# Side-chain substitutions in a nanobody against the ribonuclease VapC

The nanobody covered a largely helical surface of the bacterial ribonuclease VapC, where hydrophobic side chains lay among basic and acidic ones. All structures and binding effects were computed, and none was measured.

Target sequence: MRVFLDTNVLVAAFATRGLCADVLRDVLAEHELVVGEVVLAELGRALTRRLRLPETAVEEILEFLREHEVVPKPKEPASLPVRDLADRWILASALAARANVLITGDRDLLDIAAPAPLRILDPRAFWELARRRR

Starting nanobody: QVQLVESGGGLVQVGGSLRLSCVVSGSKFRLYFMGWYRQAPGKRREMVADIIVSISPHYAGSVKGRFTISRDNAKKTSYLQMNNVKPEDTGVYYCRLVPRSGYWGQGTQVTVSS

A model of the two together, with the target as the first chain:
């Protein structure tokens, strides 16, 4: 599957061992990671400012992610009635990437998952599916 | 063409140590995500350890505290240090490089004997 991870899932994956790190490992091993420029920009800022990672570590993470398919920022945000503009850009990026799955912890995105052309799952839901396939 | 070659396997006594190496050759690539997997006869290949860019190494519960994964990007090599080995550690050990569709080595046999 083509899997798009939102920014906060990636931040959590690089911050500590846990569910999001396990999800990232499974996506990298068993699926196709697709990434948006919007997400990379947000991630770079979060890794630097929130996690206070050294500049060299941030650069390595971003360089690694850029080895995967990276879609440019879409011309328009998603037209869905979501108040948070950032969520609309994430959704638009996942759609532009032709992602089969968007993984997010954001309730606003999860709440609009029905009848979307892609699956919107939280990290726990995706991980439970991955375990059953093993 | 990317090739992964494992070495360092062999016979080891219970409680002993081995160090496995995986040399990666071929086209340009970076060792940002390296993993070690193992397969016992009649079982599925299972993850043993992996190391991803700037993330603490991750281990299967059965090997945590006994095995250590590392990488040397200059030598294009990943290592698996196996300490205090147990009979259940017997199997074929594979390294994996995980950009895109992933690459696998041919494997190296580890046999733990009493």
């Amino acid at each position: 599957m083509r899997v798009f991870l939102d920014t906060n899932v990636l931040v959590a994956a690089f911050a500590t061992r846990g569910l999001c790190a396990d999800v990232l490992r499974d996506v990298l091993a068993e699926h196709e990671l697709v990434v948006g420029e919007v997400v990379l920009a947000e991630l770079g800022r979060a890794l630097t400012r929130r996690l206070r990672l050294p500049e060299t570590a941030v650069e390595e993470i971003l360089e690694f992610l850029r080895e995967h398919e990276v879609v440019p920022k879409p011309k328009e945000p998603a037209s869905l009635p979501v108040r948070d503009l950032a969520d609309r850009w994430i959704l638009a990026s996942a759609l532009a990437a032709r992602a089969n799955v968007l993984i997010t912890g954001d309730r606003d995105l999860l709440d609009i998952a029905a009848p979307a052309p892609l699956r919107i799952l939280d990290p726990r839901a995706f991980w439970e599916l991955a375990r059953r396939r093993r | 063409q990317v090739q992964l070659v494992e070495s360092g396997g062999g016979l080891v006594q219970v409680g002993g140590s081995l160090r496995l190496s995986c040399v990666v050759s071929g086209s340009k690539f970076r060792l940002y995500f390296m993993g070690w997997y193992r397969q016992a006869p009649g079982k599925r290949r299972e993850m043993v350890a992996d190391i991803i860019v700037s993330i603490s190494p991750h281990y299967a519960g059965s090997v945590k505290g006994r095995f250590t994964i590392s990488r040397d990007n200059a030598k294009k090599t990943s290592y698996l240090q196996m300490n205090n080995v147990k009979p259940e550690d017997t199997g074929v050990y594979y390294c994996r490089l995980v950009p895109r569709s992933g690459y696998w080595g041919q494997g190296t046999q580890v046999t733990v004997s009493s």

Numbering is sequential along each chain and follows no antibody scheme. Each variant was compared with the parent, the highest-ranked design up to that point, and the parent was retained unless a variant outranked it.

## 1. Positions 58 and 98

With arginine in place of His58 (CDR2) and proline in place of Val98 (CDR3), the variant ranked about level with the parent. Histidine had hydrogen-bonded to target Arg25, whereas arginine lay against it and brought like charges together. Proline kept little of valine's contact with target Leu28.

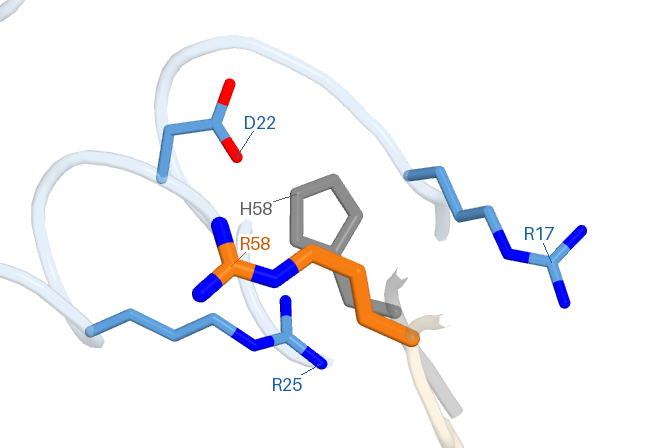
Arginine in place of His58 near target Arg17, Asp22 and Arg25, with the old side chain gray, the new one orange and target residues blue. In every panel, a dashed line is a polar contact in that particular model; only those that persist from model to model count as bonds in the text.

## 2. Position 57

Tyrosine in place of Pro57 (CDR2) ranked far higher and gave a new parent. Proline had only grazed target Arg17, and tyrosine only grazed Arg17 and Arg25. However, binder Ser56 gained hydrogen bonds to Arg25 and Ile52 reached target Phe14, although binder Arg96 lost its bond to the target Ala29 backbone. Removing proline's backbone constraint may have let CDR2 settle more favorably.

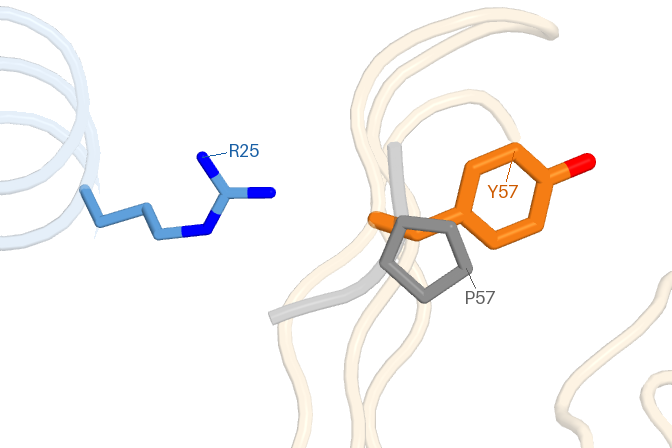
Tyrosine in place of Pro57, with target Arg25.

## 3. Positions 52 and 58

Leucine in place of Ile52 and arginine in place of His58, both in CDR2, ranked higher and were carried forward. Leucine kept isoleucine's contacts with target Phe14 and Phe64 and exchanged Arg25 for Leu24 and Leu28, a fully hydrophobic setting. Arginine, like histidine, lay against target Arg25, but added a salt bridge to Asp22 that may have offset the repulsion. Neither substitution could be credited alone.

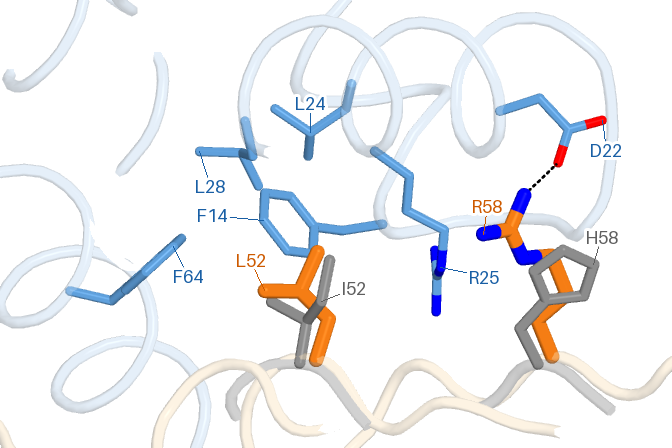
Leucine in place of Ile52 and arginine in place of His58, with target Phe14, Asp22, Leu24, Arg25, Leu28 and Phe64.

## 4. Position 100

The variant with leucine in place of Arg100 (CDR3) ranked lower. Arginine had merely brushed target Leu28, and leucine made no lasting contact. The contacts did not explain the decline, though an exposed hydrophobic side chain may have been unfavorable.

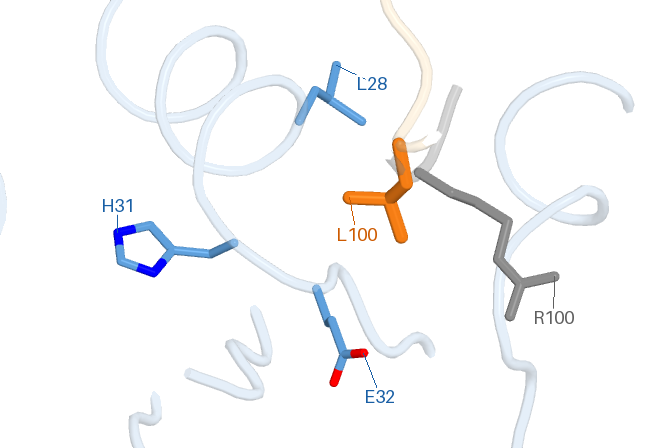
Leucine in place of Arg100, with target Leu28, His31 and Glu32.

## 5. Positions 53 and 56

Leucine in place of Val53 and aspartate in place of Ser56, both in CDR2, ranked far lower. Leucine touched the same target residues as valine (Phe14, Glu60, Ile61 and Phe64), and aspartate formed a salt bridge with target Arg25. Yet binder Leu52 lost target Phe14, and Ile55 lost target Leu53 and Ile61, suggesting that the larger side chains disturbed the loop's fit.

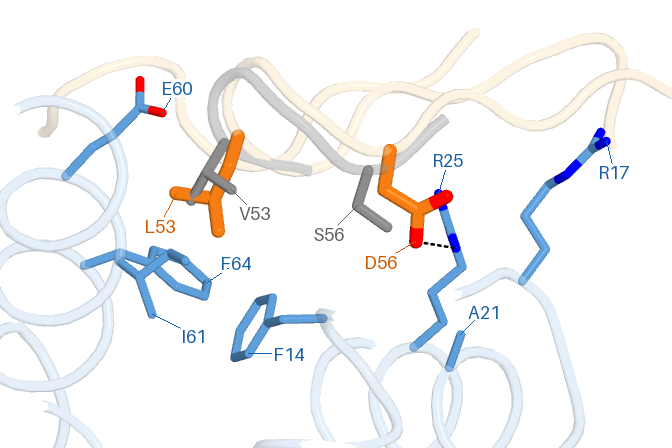
Leucine in place of Val53 and aspartate in place of Ser56, with target Phe14, Arg25, Glu60, Ile61 and Phe64.

## 6. Positions 29 and 99

Serine in place of Phe29 (CDR1), with threonine in place of Pro99 (CDR3), ranked higher and became the parent. Phenylalanine had scarcely met target Glu67, whereas serine hydrogen-bonded to it, as suits a hydroxyl beside a carboxylate. Threonine lightly touched target Leu28 and Ala29, where proline had made no lasting contact, and binder Val98 left Leu28. The two contributions were not separated.

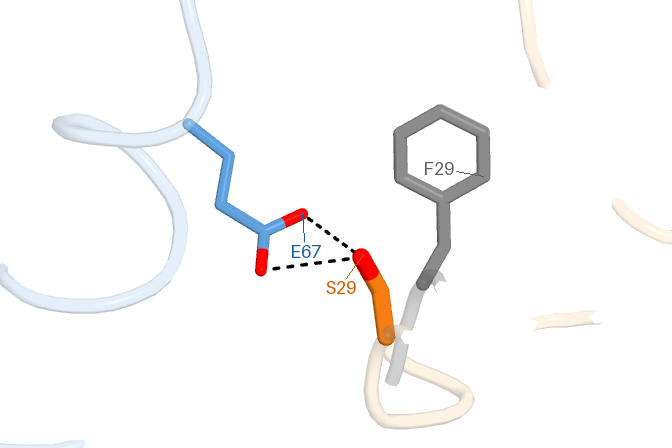
Serine in place of Phe29, with target Glu67.

## 7. Positions 56 and 100

The ranking was lower with arginine in place of Ser56 and leucine in place of Arg100. Arg56 lay against target Phe14 and Thr16, giving up serine's hydrogen bonds to Arg25. In this parent, Arg100 contacted target His31 and formed a salt bridge with Glu32, and leucine did neither. Either loss could have contributed.

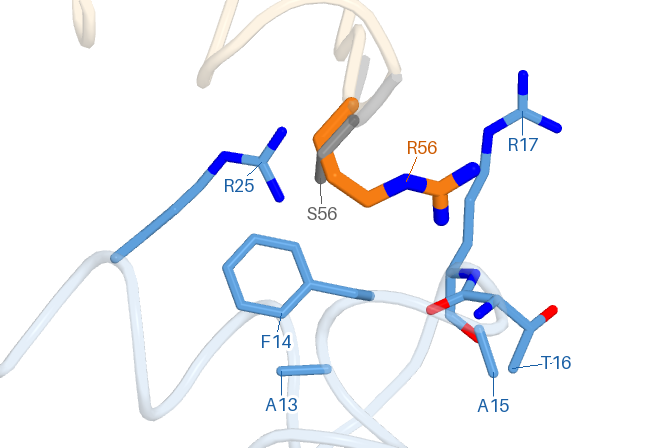
Arginine in place of Ser56, with target Phe14, Thr16 and Arg25.

## 8. Position 33

Methionine in place of Phe33 (CDR1) ranked lower. Both side chains touched target Arg25 and Leu28, but binder Ile55 lost target Ile61 and the CDR3 contacts shifted. A flat, rigid ring probably fitted this spot better than a flexible chain.

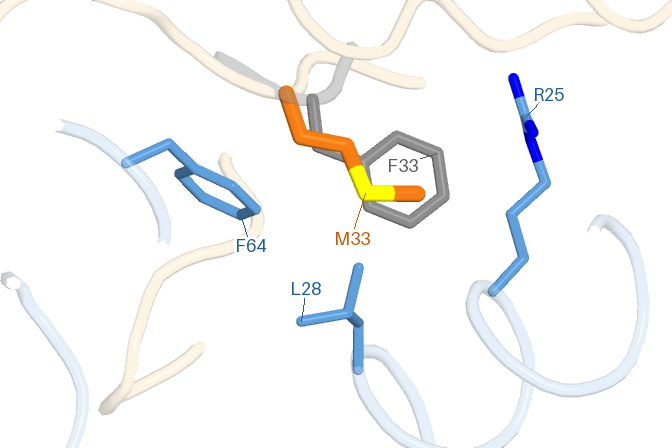
Methionine in place of Phe33, with target Arg25, Leu28 and Phe64.

## 9. Positions 30 and 52

Lysine in place of Arg30 (CDR1) and isoleucine in place of Leu52 left the ranking essentially unchanged. Lysine preserved the salt bridge to target Glu63. Isoleucine kept target Leu24 and Phe64 but exchanged Phe14 and Leu28 for Arg25. Both positions appeared to tolerate a close chemical relative.

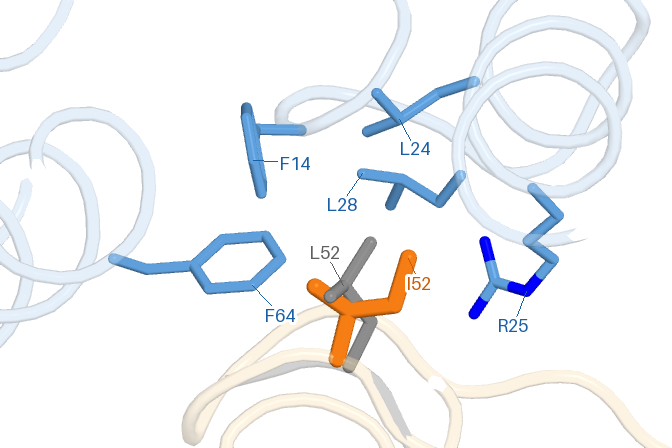
Isoleucine in place of Leu52, with target Phe14, Leu24, Arg25, Leu28 and Phe64.

## 10. Positions 33 and 98

A variant carrying glutamate in place of Phe33 and isoleucine in place of Val98 ranked far lower. Isoleucine retained valine's contact with target Ala29. Glutamate left target Arg25 and Leu28 for Phe64, and binder Leu52 and Ile55 both lost target Phe14. A charge among hydrophobic residues was a plausible cause.

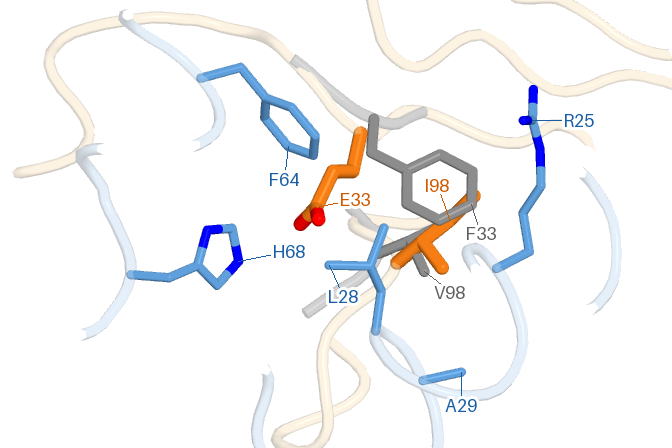
Glutamate in place of Phe33 and isoleucine in place of Val98, with target Arg25, Leu28, Ala29 and Phe64.

## 11. Positions 50 and 56

Glutamate in place of Asp50 and lysine in place of Ser56, both in CDR2, ranked lower. Glutamate kept the salt bridge to target Arg25 but no longer rested against it. Lysine traded serine's bonds to Arg25 for bonds to the target backbone at Ala13 and Thr16. Binder Leu52 and Val53 lost target Phe14, so the longer side chains may have displaced the loop.

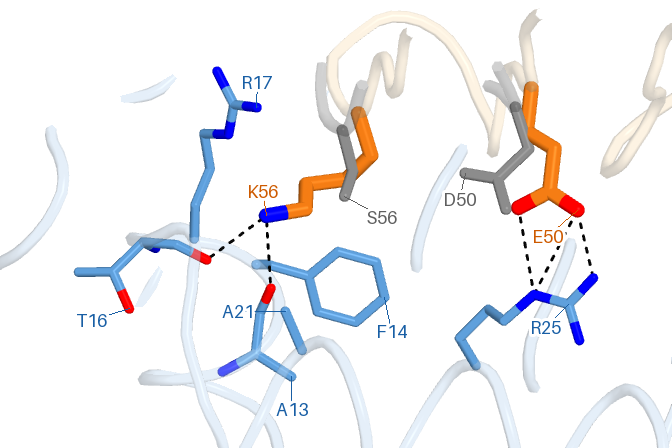
Glutamate in place of Asp50 and lysine in place of Ser56, with target Ala13, Phe14, Thr16 and Arg25.

## 12. Positions 33 and 52

With glycine in place of Phe33 and isoleucine in place of Leu52, the design ranked far lower. Glycine lost the ring's contacts with target Arg25 and Leu28, and isoleucine touched only Arg25 and Phe64. Because isoleucine had been tolerated in variant 9, the missing ring was the likelier cause.

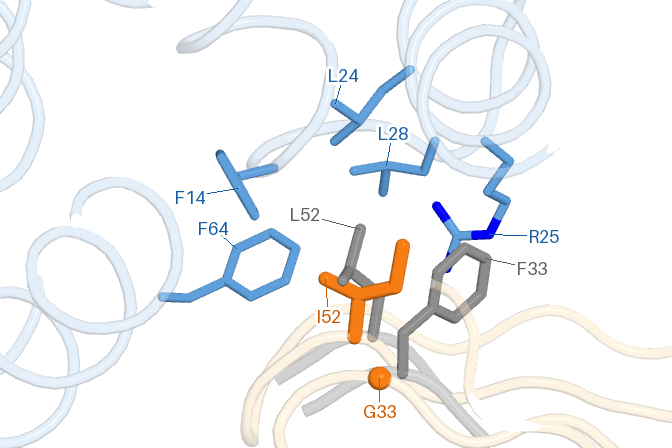
Glycine in place of Phe33 and isoleucine in place of Leu52, with target Phe14, Leu24, Arg25, Leu28 and Phe64.

## 13. Positions 56 and 100

Asparagine in place of Ser56, combined with leucine in place of Arg100, ranked lower. Asparagine kept the hydrogen bonds to target Arg25 and added others to the Ala13 and Thr16 backbone. Leucine touched target Glu30 and His31 but could not form the Glu32 salt bridge. Since leucine alone had lowered the ranking in variant 4, asparagine's own effect remained uncertain.

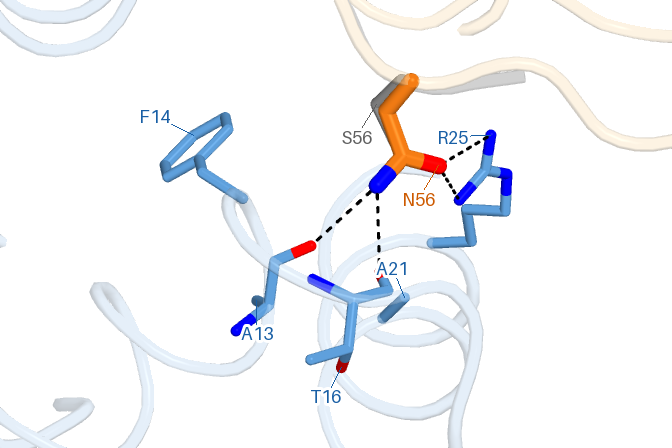
Asparagine in place of Ser56, with target Ala13, Thr16 and Arg25.

## 14. Position 33

Isoleucine in place of Phe33 ranked far lower. It kept target Leu28 but lost Arg25, and binder Leu52 lost Leu28. Hydrophobicity alone seemed insufficient, perhaps because a short, branched side chain could not span both target residues.

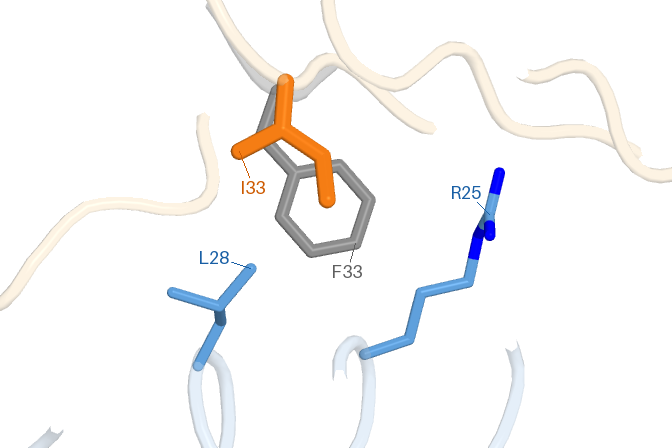
Isoleucine in place of Phe33, with target Arg25 and Leu28.

## 15. Positions 32 and 55

The ranking fell far lower with methionine in place of Tyr32 (CDR1) and lysine in place of Ile55 (CDR2). Tyrosine had lain across target Glu60, Glu63, Phe64 and Glu67, hydrogen-bonding to Glu63. Isoleucine had sat among the hydrophobic target residues Phe14, Leu53 and Ile61. Neither replacement held a lasting contact, and the nanobody shifted on the target, though either substitution might have been responsible.

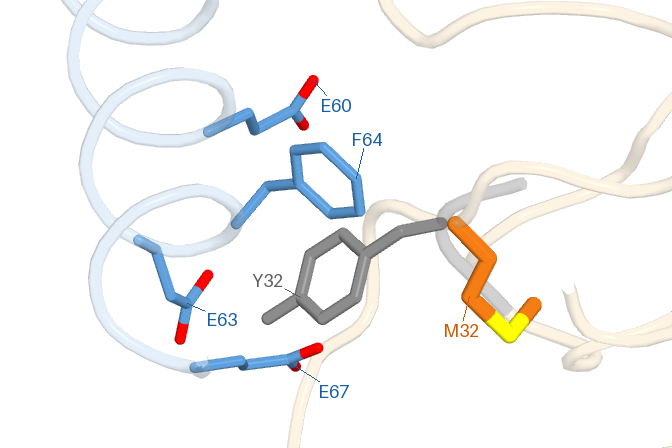
Methionine in place of Tyr32, with target Glu60, Glu63, Phe64 and Glu67.

## 16. Positions 33 and 56

Leucine in place of both Phe33 and Ser56 ranked lower. Leu33 kept target Leu28 but lost Arg25. Leu56 retained the backbone hydrogen bond to Arg25 but lacked serine's hydroxyl. It also met target Phe14, possibly crowding out binder Leu52, Val53 and Ile55, which all lost that contact.

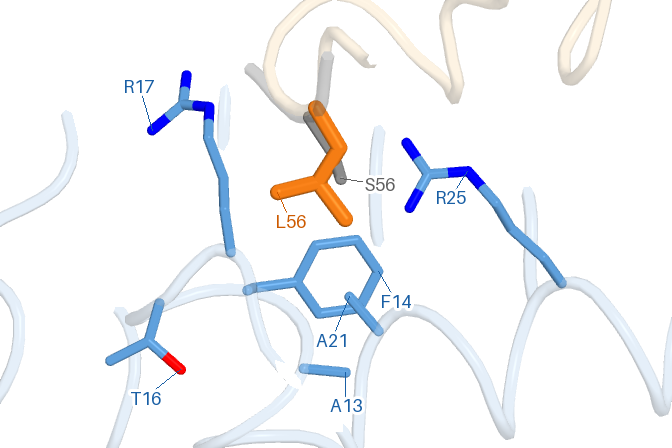
Leucine in place of Ser56, with target Phe14 and Arg25.

## 17. Position 100

Asparagine in place of Arg100 ranked about the same as the parent. It lost the salt bridge to target Glu32 and only skimmed Leu28, Ala29, His31 and Glu32. The bridge therefore appeared dispensable, and leucine's poorer results may have reflected its hydrophobicity.

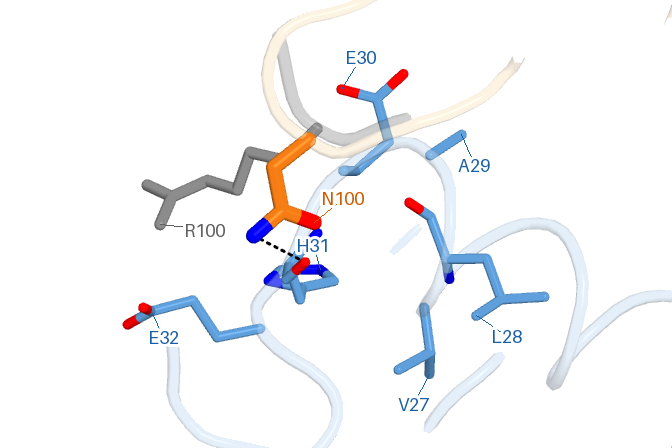
Asparagine in place of Arg100, with target Leu28, Ala29, His31 and Glu32.

## The resulting design and the target's preferences

Variant 6 was the best design overall. It ranked far higher than the starting nanobody, and its interface was predicted with confidence. It carried Ser29, Leu52, Tyr57, Arg58 and Thr99.

Final nanobody: QVQLVESGGGLVQVGGSLRLSCVVSGSKSRLYFMGWYRQAPGKRREMVADILVSISYRYAGSVKGRFTISRDNAKKTSYLQMNNVKPEDTGVYYCRLVTRSGYWGQGTQVTVSS

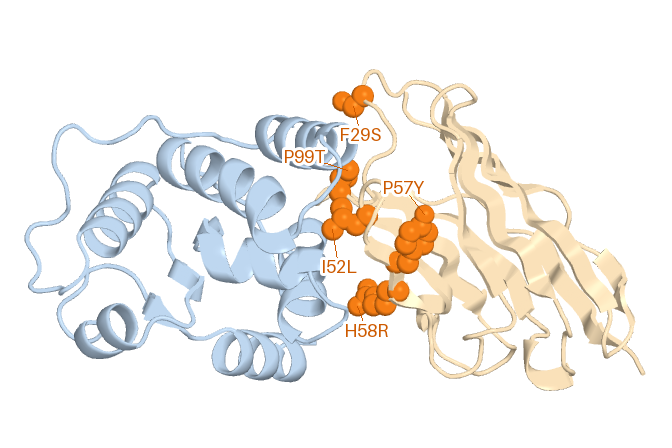
The final complex, with the target pale blue, the binder pale orange and side chains that differ from the start as orange spheres.

The predictions favored aliphatic side chains at binder positions 52, 53 and 55, covering target Phe14, Leu24, Leu28, Leu53, Ile61 and Phe64. Target Arg25 was best served by the ring of binder Phe33, the short carboxylate of Asp50 and the small hydroxyl of Ser56. Beside these, tyrosine was strongly preferred to proline at binder position 57, and Arg58 paired with target Asp22.

Target Glu60, Glu63 and Glu67 were matched by hydrogen-bond donors and positive charges: binder Ser29, Tyr32, Ser54, framework Arg71, and arginine or lysine at position 30. Binder position 100 accepted either polar residue tried.

The predictions argued against replacing binder Phe33 with a non-aromatic residue or placing leucine at position 100. With less certainty, because the substitutions came in pairs, they also disfavored enlarging Ser56, removing Tyr32, and putting charges among the hydrophobic contacts.